The target is a gamma-glutamylcyclotransferase family protein from Rhabdothermincola.

Target sequence: MEPELLALYGTLMSGEGGQERLGLRGRLQSLGRCVLAGTLVELGWYPGLVLQPAGRVIGELVRVADAGVLEVLDRYEGFDPASPEGSLFVRTRLVTLEPGVEAWAYVFTGEVPAGRVIASGDWRAHRAAGPADPAGPADPAGSGGT

Starting binder sequence: MEREFEELEREIRELLRKMMAREDLFIEAIMALKSFHRIRRGYRRGRMGSEDFLRELKSLRELVKEYLQ

All structures and binding effects described here come from computational prediction rather than measurement.

## Design 1: E28R+I30V+K34R

The starting binder served as the first template, the best design so far on which changes were made. Its Glu28 formed a salt bridge with target Arg21, and its Ile30 rested against target Thr11, Tyr46 and Tyr76. Binder Lys34 lay against target Tyr46, Tyr76 and Leu88 while pairing with Glu77.

With E28R+I30V+K34R, predicted affinity decreased sharply. The binder could not be placed reliably, so the cause remained uncertain. Arg28 may have repelled target Arg21, valine offered less surface, and Arg34 kept lysine's charge but not its shape.

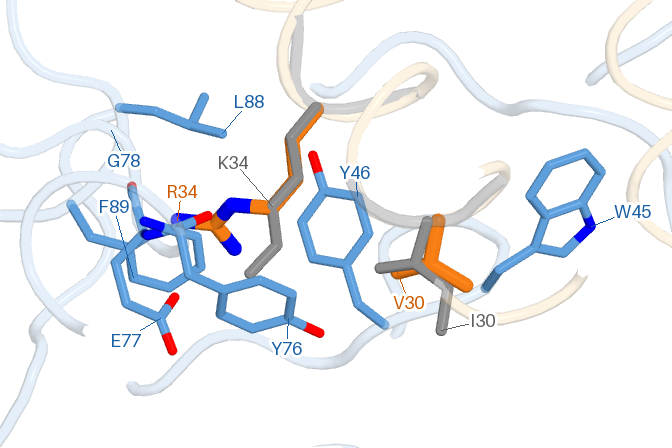
K34R and I30V overlaid on the template's pose near target Tyr46, Tyr76 and Glu77, with old side chains gray, new ones orange and target residues blue. In every panel, a dashed line is a polar contact in that particular model; the description keeps to bonds found in a majority of the models.

## Design 2: R17H+M20H

R17H+M20H changed two residues on the binder's first helix. Met20 lay against target Trp45, which Arg17 only grazed.

The modelled interface improved, and this design became the template. Both histidines contacted Trp45, while binder Ile27 exchanged target Gly17 for Leu22 and Tyr76. Flat histidine rings plausibly suited the broad face of the tryptophan.

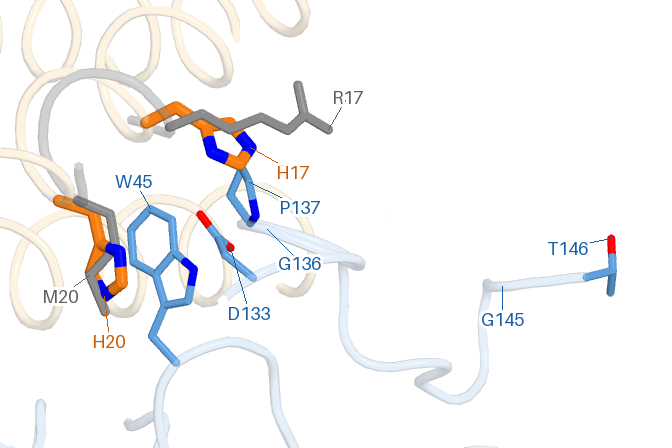
R17H and M20H beside target Trp45 and Pro137.

## Design 3: I27R+R40K

On the binder's second helix, Ile27 touched target Gly18, Arg21, Leu22 and Tyr76, whereas Arg40 had no consistent partner in this template.

I27R+R40K was computed to be strongly unfavorable. Lys40 gained a salt bridge to target Asp139, but Arg27 retained only Arg21 and Leu22. Placing a long, positive side chain against an arginine and a leucine probably outweighed that gain.

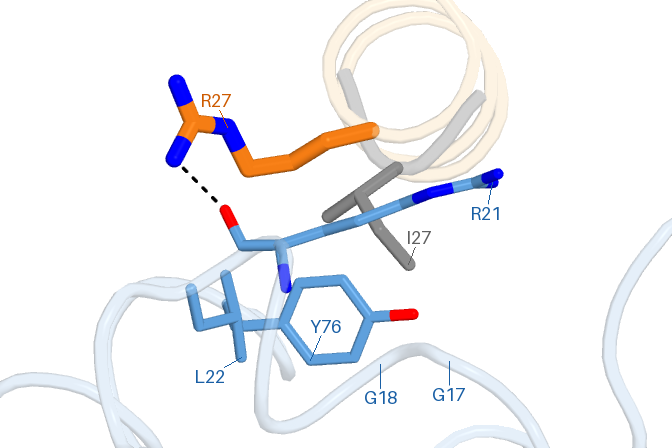
I27R among target Gly18, Arg21, Leu22 and Tyr76.

## Design 4: R13D+K34M

Binder Arg13 only brushed target Pro137. Binder Lys34, besides its nonpolar contacts, held the salt bridge to target Glu77 and a hydrogen bond to the backbone of target Tyr76.

R13D+K34M was predicted to be very harmful, and no dependable binding arrangement emerged. Methionine resembles lysine's hydrocarbon stem but lacks its charged tip, which made the loss of those polar bonds the likelier cause.

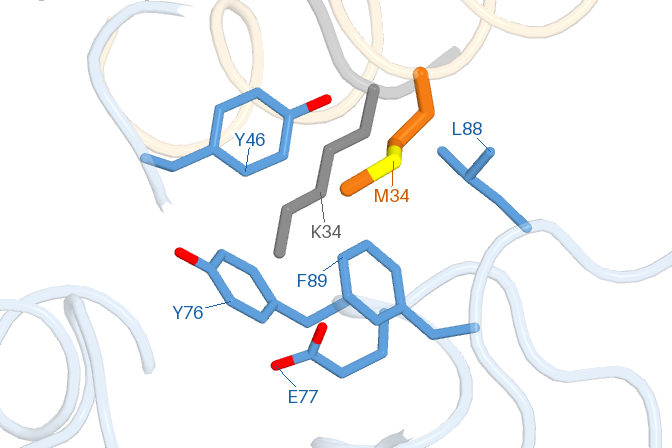
K34M near target Tyr46, Tyr76, Glu77 and Leu88.

## Design 5: E23D+L33M+R40L

Glu23, in a binder loop, made a backbone hydrogen bond with target Arg21. Binder Leu33 sat against target Trp45 and Tyr46, and binder Arg40 had no regular contact.

E23D+L33M+R40L decreased predicted affinity. Asp23 lost the hydrogen bond, Met33 touched target Trp45 and Pro137 but left Tyr46, and Leu40 scarcely reached target Asp139. Either lost interaction could have been responsible.

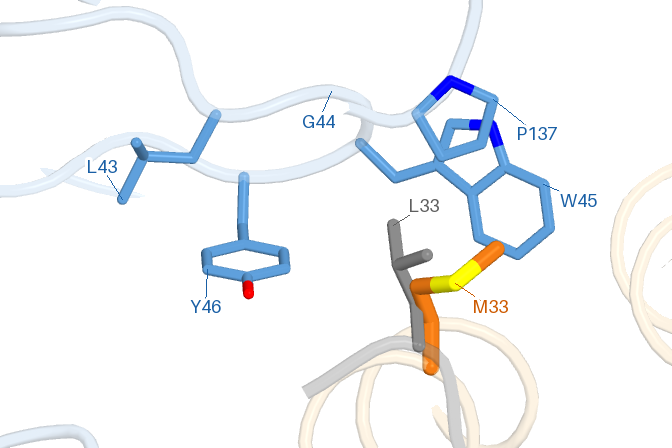
L33M beside target Trp45, Tyr46 and Pro137.

## Design 6: L16A+A29G

Binder Leu16 and Ala29 met target Trp45 from different helices, and L16A+A29G shortened both.

The modelled interface deteriorated. Ala16 still reached the tryptophan and binder Ile30 joined it, but Gly29 hardly made contact. The smaller residues probably enclosed the ring less fully, and glycine may also have loosened the helix.

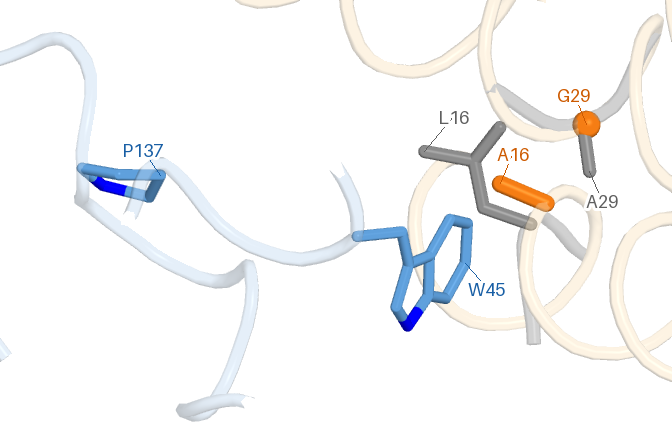
L16A and A29G around target Trp45, with Pro137 also drawn.

## Design 7: R40G+R41M

R40G+R41M replaced neighboring arginines on the binder's second helix. Arg40 lacked a stable partner, while Arg41 lay against target Thr109 and hydrogen-bonded to its side chain and backbone.

The pair was predicted to be helpful and was carried into the template. Gly40 made no lasting contact, and Met41 only skimmed target Gly86, Ser87, Leu88, Thr109 and Gly110. These contacts did not explain the gain.

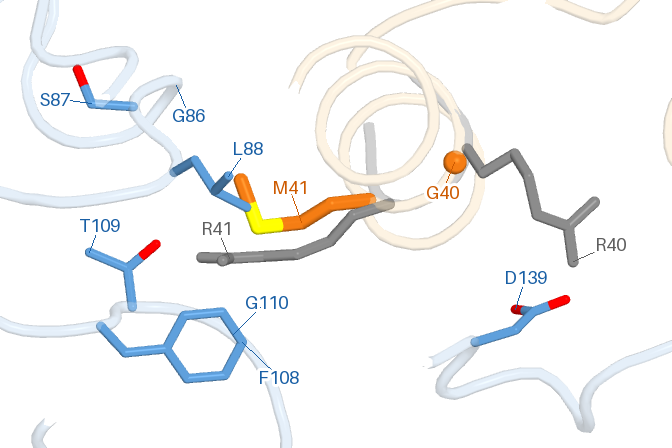
R41M and R40G near target Ser87, Leu88, Thr109 and Asp139.

## Design 8: E6N+K34F

Binder Glu6 made only glancing contact with target Thr146. Binder Lys34 still lay among target Tyr46, Tyr76 and Leu88, paired with Glu77.

Predicted affinity fell steeply with E6N+K34F. Asn6 had no steady partner. Phe34 kept the nonpolar neighbors and added target Phe89, but the salt bridge disappeared, and binder Ile30 lost target Tyr76. Extra aromatic packing apparently could not substitute for lysine's fit and charge.

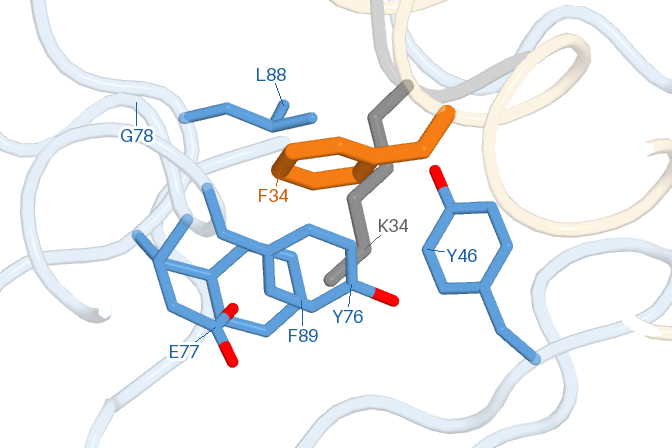
K34F among target Tyr46, Tyr76, Glu77, Leu88 and Phe89.

## Design 9: H20M+E28I+L33D

In the template, His20 touched target Trp45, Glu28 paired with target Arg21, and Leu33 covered target Trp45 and Tyr46.

H20M+E28I+L33D was computed to be unfavorable. Met20 retained Trp45, and Ile28 lost Arg21, which paired with binder Glu23 instead. Asp33 stayed against both rings and hydrogen-bonded to Tyr46, but burying a charge there may have cost more than the bond returned.

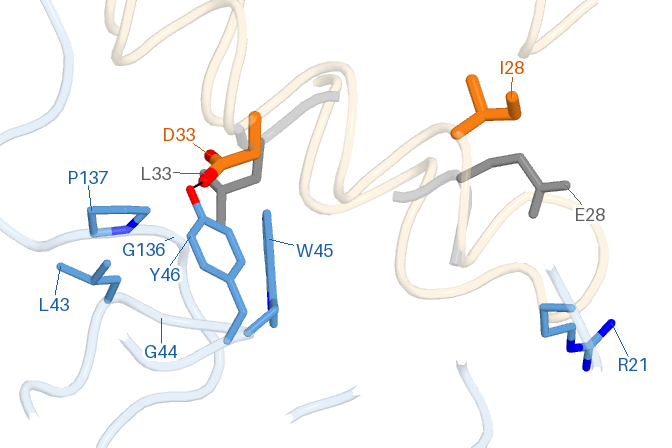
L33D and E28I with target Arg21, Trp45 and Tyr46.

## Design 10: E9Q+F26I+I27T

Binder Glu9 sat near the similarly charged target Asp139. Binder Phe26 grazed target Glu16, and its neighbor Ile27 contacted target Gly18, Arg21 and Leu22.

E9Q+F26I+I27T increased predicted affinity, making this design the template. Ile26 settled against Arg21, while Thr27 hydrogen-bonded to that arginine and touched target Leu22 and Tyr76. Gln9 had no regular contact but presumably relieved the repulsion. Together, these effects seemed to outweigh the lost bonds from binder Asp24 and Glu28 to target Arg21.

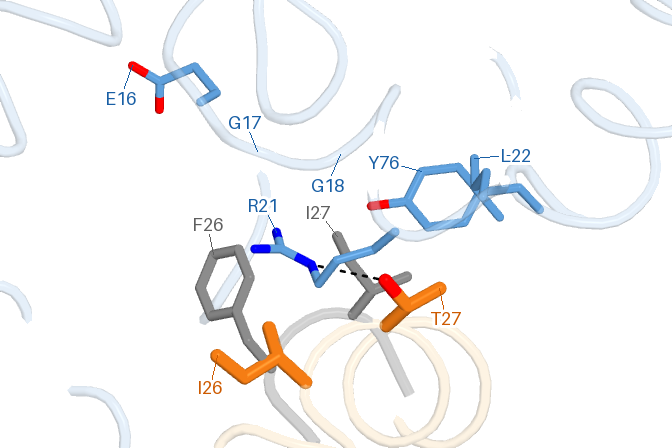
I27T and F26I near target Glu16, Arg21, Leu22 and Tyr76.

## Design 11: L16I+I26T

Binder Leu16 rested on target Trp45, and binder Ile26 on target Arg21.

L16I+I26T was predicted to be harmful. Both new residues kept those partners, although binder Met41 lost target Leu88 and binder Lys34 shifted its packing from target Glu77 to Tyr76. The contacts gave no clear cause, but altered branching at 16 or less nonpolar surface at 26 may have worsened the fit.

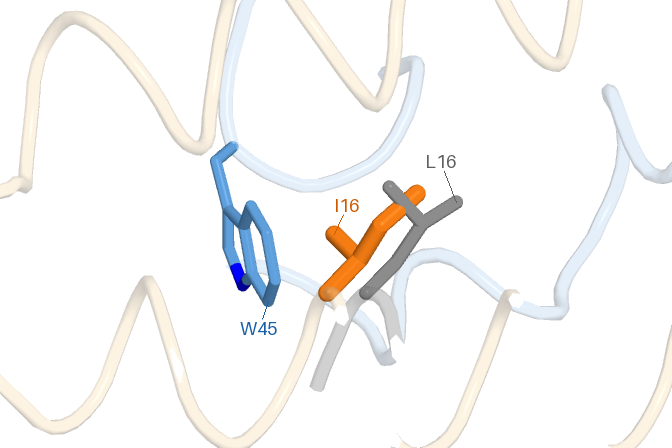
L16I against target Trp45.

## Design 12: F5I+H17R

Binder Phe5 had no persistent target contact, and binder His17 by now only brushed target Trp45 and Pro134.

F5I+H17R was predicted to be harmless but offered no clear gain, so the template stayed. Ile5 remained unengaged, and Arg17 lightly touched target Trp45, Gly136 and Pro137. Histidine at 17 therefore appeared dispensable in this setting.

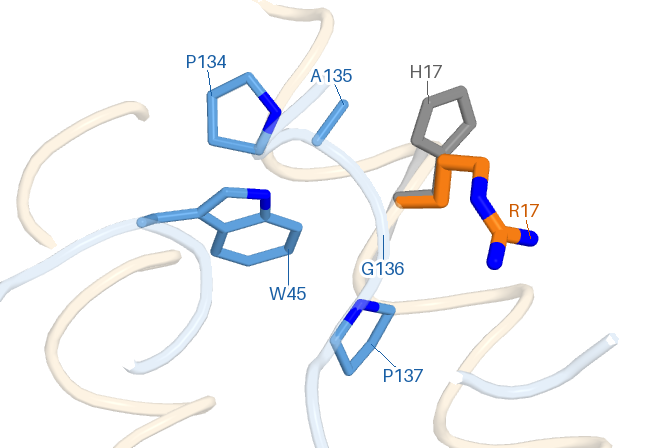
H17R near target Trp45, Pro134 and Pro137.

## Design 13: K34M+R45K+R47Y

Binder Lys34 bonded to target Glu77 and the Tyr76 backbone, much as binder Arg45 did to target Glu111 and the Thr109 backbone. Arg47, in a binder loop, leaned on target Glu85.

The modelled interface deteriorated severely with K34M+R45K+R47Y, leaving no trustworthy placement. The K34M change shared with design 4 cast suspicion on the missing lysine, although the other changes could have contributed.

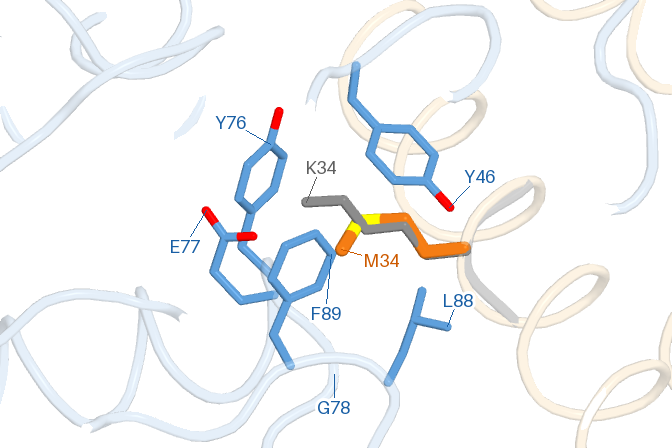
K34M overlaid on the template's pose near target Tyr46, Tyr76 and Glu77.

## Design 14: I30G+R47A

Binder Ile30 nestled against target Tyr46 and Tyr76, while binder Arg47 touched target Glu85.

I30G+R47A caused a large decrease in predicted affinity. Gly30 only just reached target Trp45 and Tyr46, and Ala47 lost contact. The binder shifted, and its Ile26 contact and Thr27 hydrogen bond with target Arg21 were lost. Ile30's bulk had probably helped seat the helix.

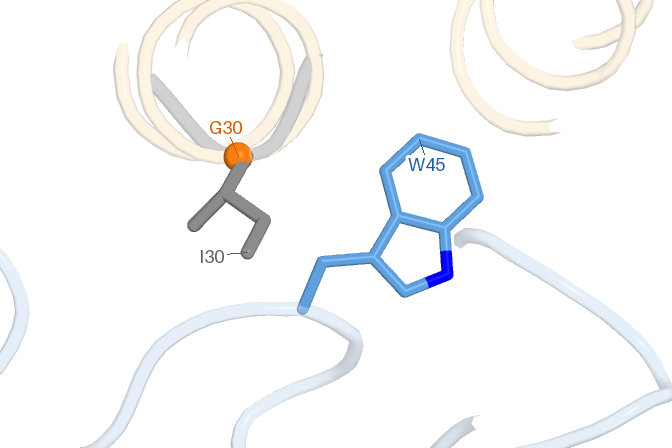
I30G near target Trp45, with the old binder overlaid on the new pose.

## Design 15: M31L+G40A+R45E

In the template, Met31 spanned target Arg75 and Tyr76, Gly40 had no steady partner, and Arg45 bonded to target Thr109 and Glu111.

M31L+G40A+R45E was computed to be unfavorable. Leu31 kept only Tyr76, and neither Ala40 nor Glu45 engaged the target consistently. Leucine's shorter reach and the charge reversal near Glu111 were both plausible causes.

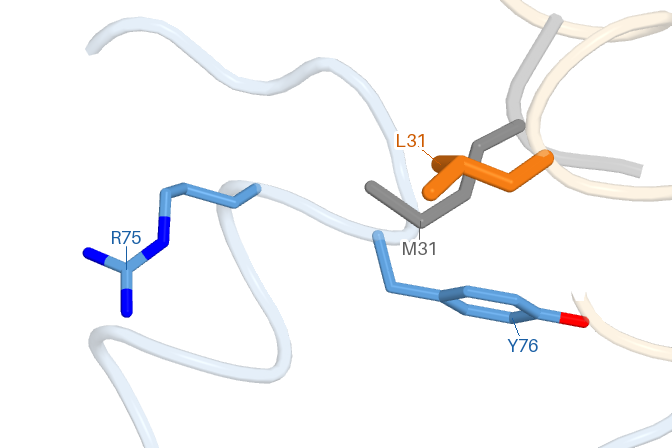
M31L beside target Arg75 and Tyr76.

## Design 16: I26E+L33H+R44F

Binder Ile26 contacted target Arg21, and binder Leu33 met target Trp45, Tyr46 and Pro137. Binder Arg44 paired with target Glu111 and touched Ala141.

I26E+L33H+R44F was predicted to be highly harmful. Glu26 found no stable partner, and Phe44 lay against target Pro140 and Ala141 without the salt bridge. His33 hydrogen-bonded to target Tyr46, while binder His37 lost both its bond and its packing there, suggesting that the histidines competed.

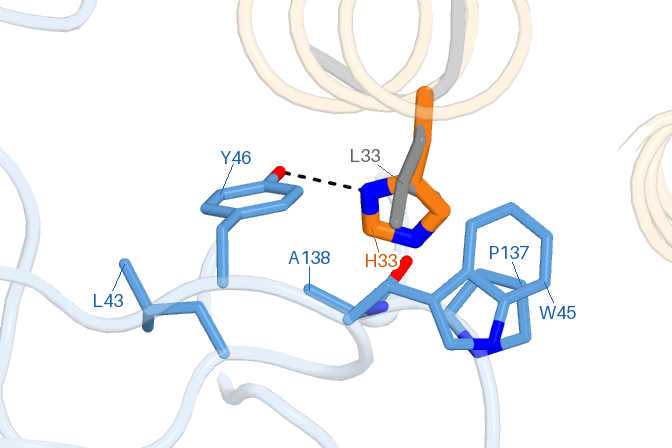
L33H among target Leu43, Trp45, Tyr46 and Pro137.

## Design 17: L33M+K34Q

L33M+K34Q changed adjacent binder residues that both touched target Tyr46. Leu33 also reached target Trp45 and Pro137, while Lys34 bonded to target Glu77 and the Tyr76 backbone.

Predicted affinity decreased greatly. The binder moved, and Met33 lacked the Pro137 contact. Gln34 preserved lysine's packing partners and hydrogen bond but not its salt bridge, hinting that the charge itself mattered.

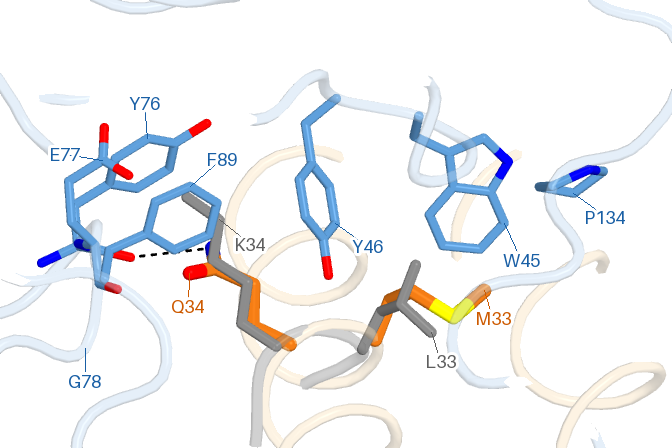
K34Q and L33M near target Trp45, Tyr46, Tyr76 and Glu77.

## Design 18: E6I+K34D+R45W

Binder Glu6 had no lasting contact, whereas binder Lys34 and Arg45 paired with target Glu77 and Glu111, respectively.

E6I+K34D+R45W was computed to be very unfavorable, and the binder's position could not be established. Both positive partners were gone, and Asp34 would probably have repelled Glu77.

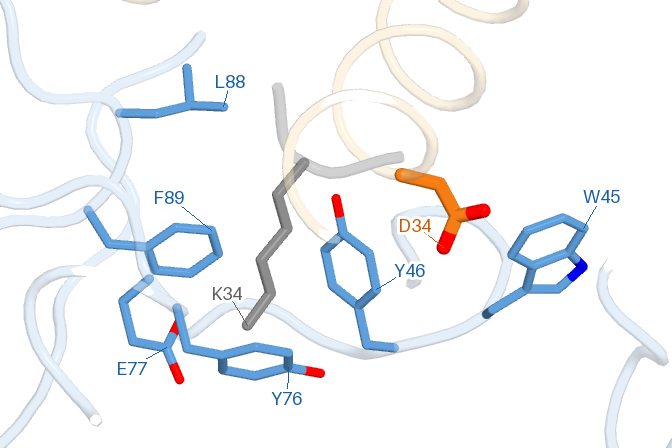
K34D near target Tyr46, Tyr76, Glu77 and Leu88.

## The best design

Design 10 was the best overall, with a far better modelled interface than the starting binder and a confidently predicted arrangement. It carried E9Q+R17H+M20H+F26I+I27T+R40G+R41M.

Final sequence: MEREFEELQREIRELLHKMHAREDLITEAIMALKSFHRIGMGYRRGRMGSEDFLRELKSLRELVKEYLQ

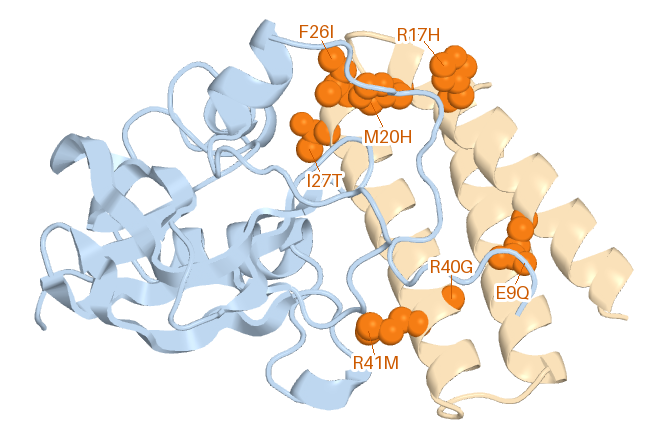
The final complex, with the target pale blue, the binder pale orange and side chains that differ from the start as orange spheres.

## What this target wants

Changes always came in groups, so preferences at single positions are inferences. Most consistently, the predictions favored lysine at binder position 34, with its stem against target Tyr46 and Leu88 and its charge paired with Glu77. Every design replacing it fared far worse, even the one with arginine.

Around target Trp45, Tyr46 and Tyr76, they favored close nonpolar packing from binder Leu16, Ala29, Ile30, Met31 and Leu33. Binder His20 added a ring against Trp45, and binder His37 a hydrogen bond to Tyr46. Designs that shrank this cluster or put aspartate, histidine or methionine at 33 had lower predicted affinity.

Near target Arg21, the predictions favored nonpolar isoleucine at binder position 26 and small, hydrogen-bonding threonine at 27, and disfavored designs with Glu26 or Arg27. They also favored keeping binder Arg44 and Arg45 opposite target Glu111 and avoiding a negative charge at binder position 9, near target Asp139. The binder's arginines at 40 and 41 were expendable.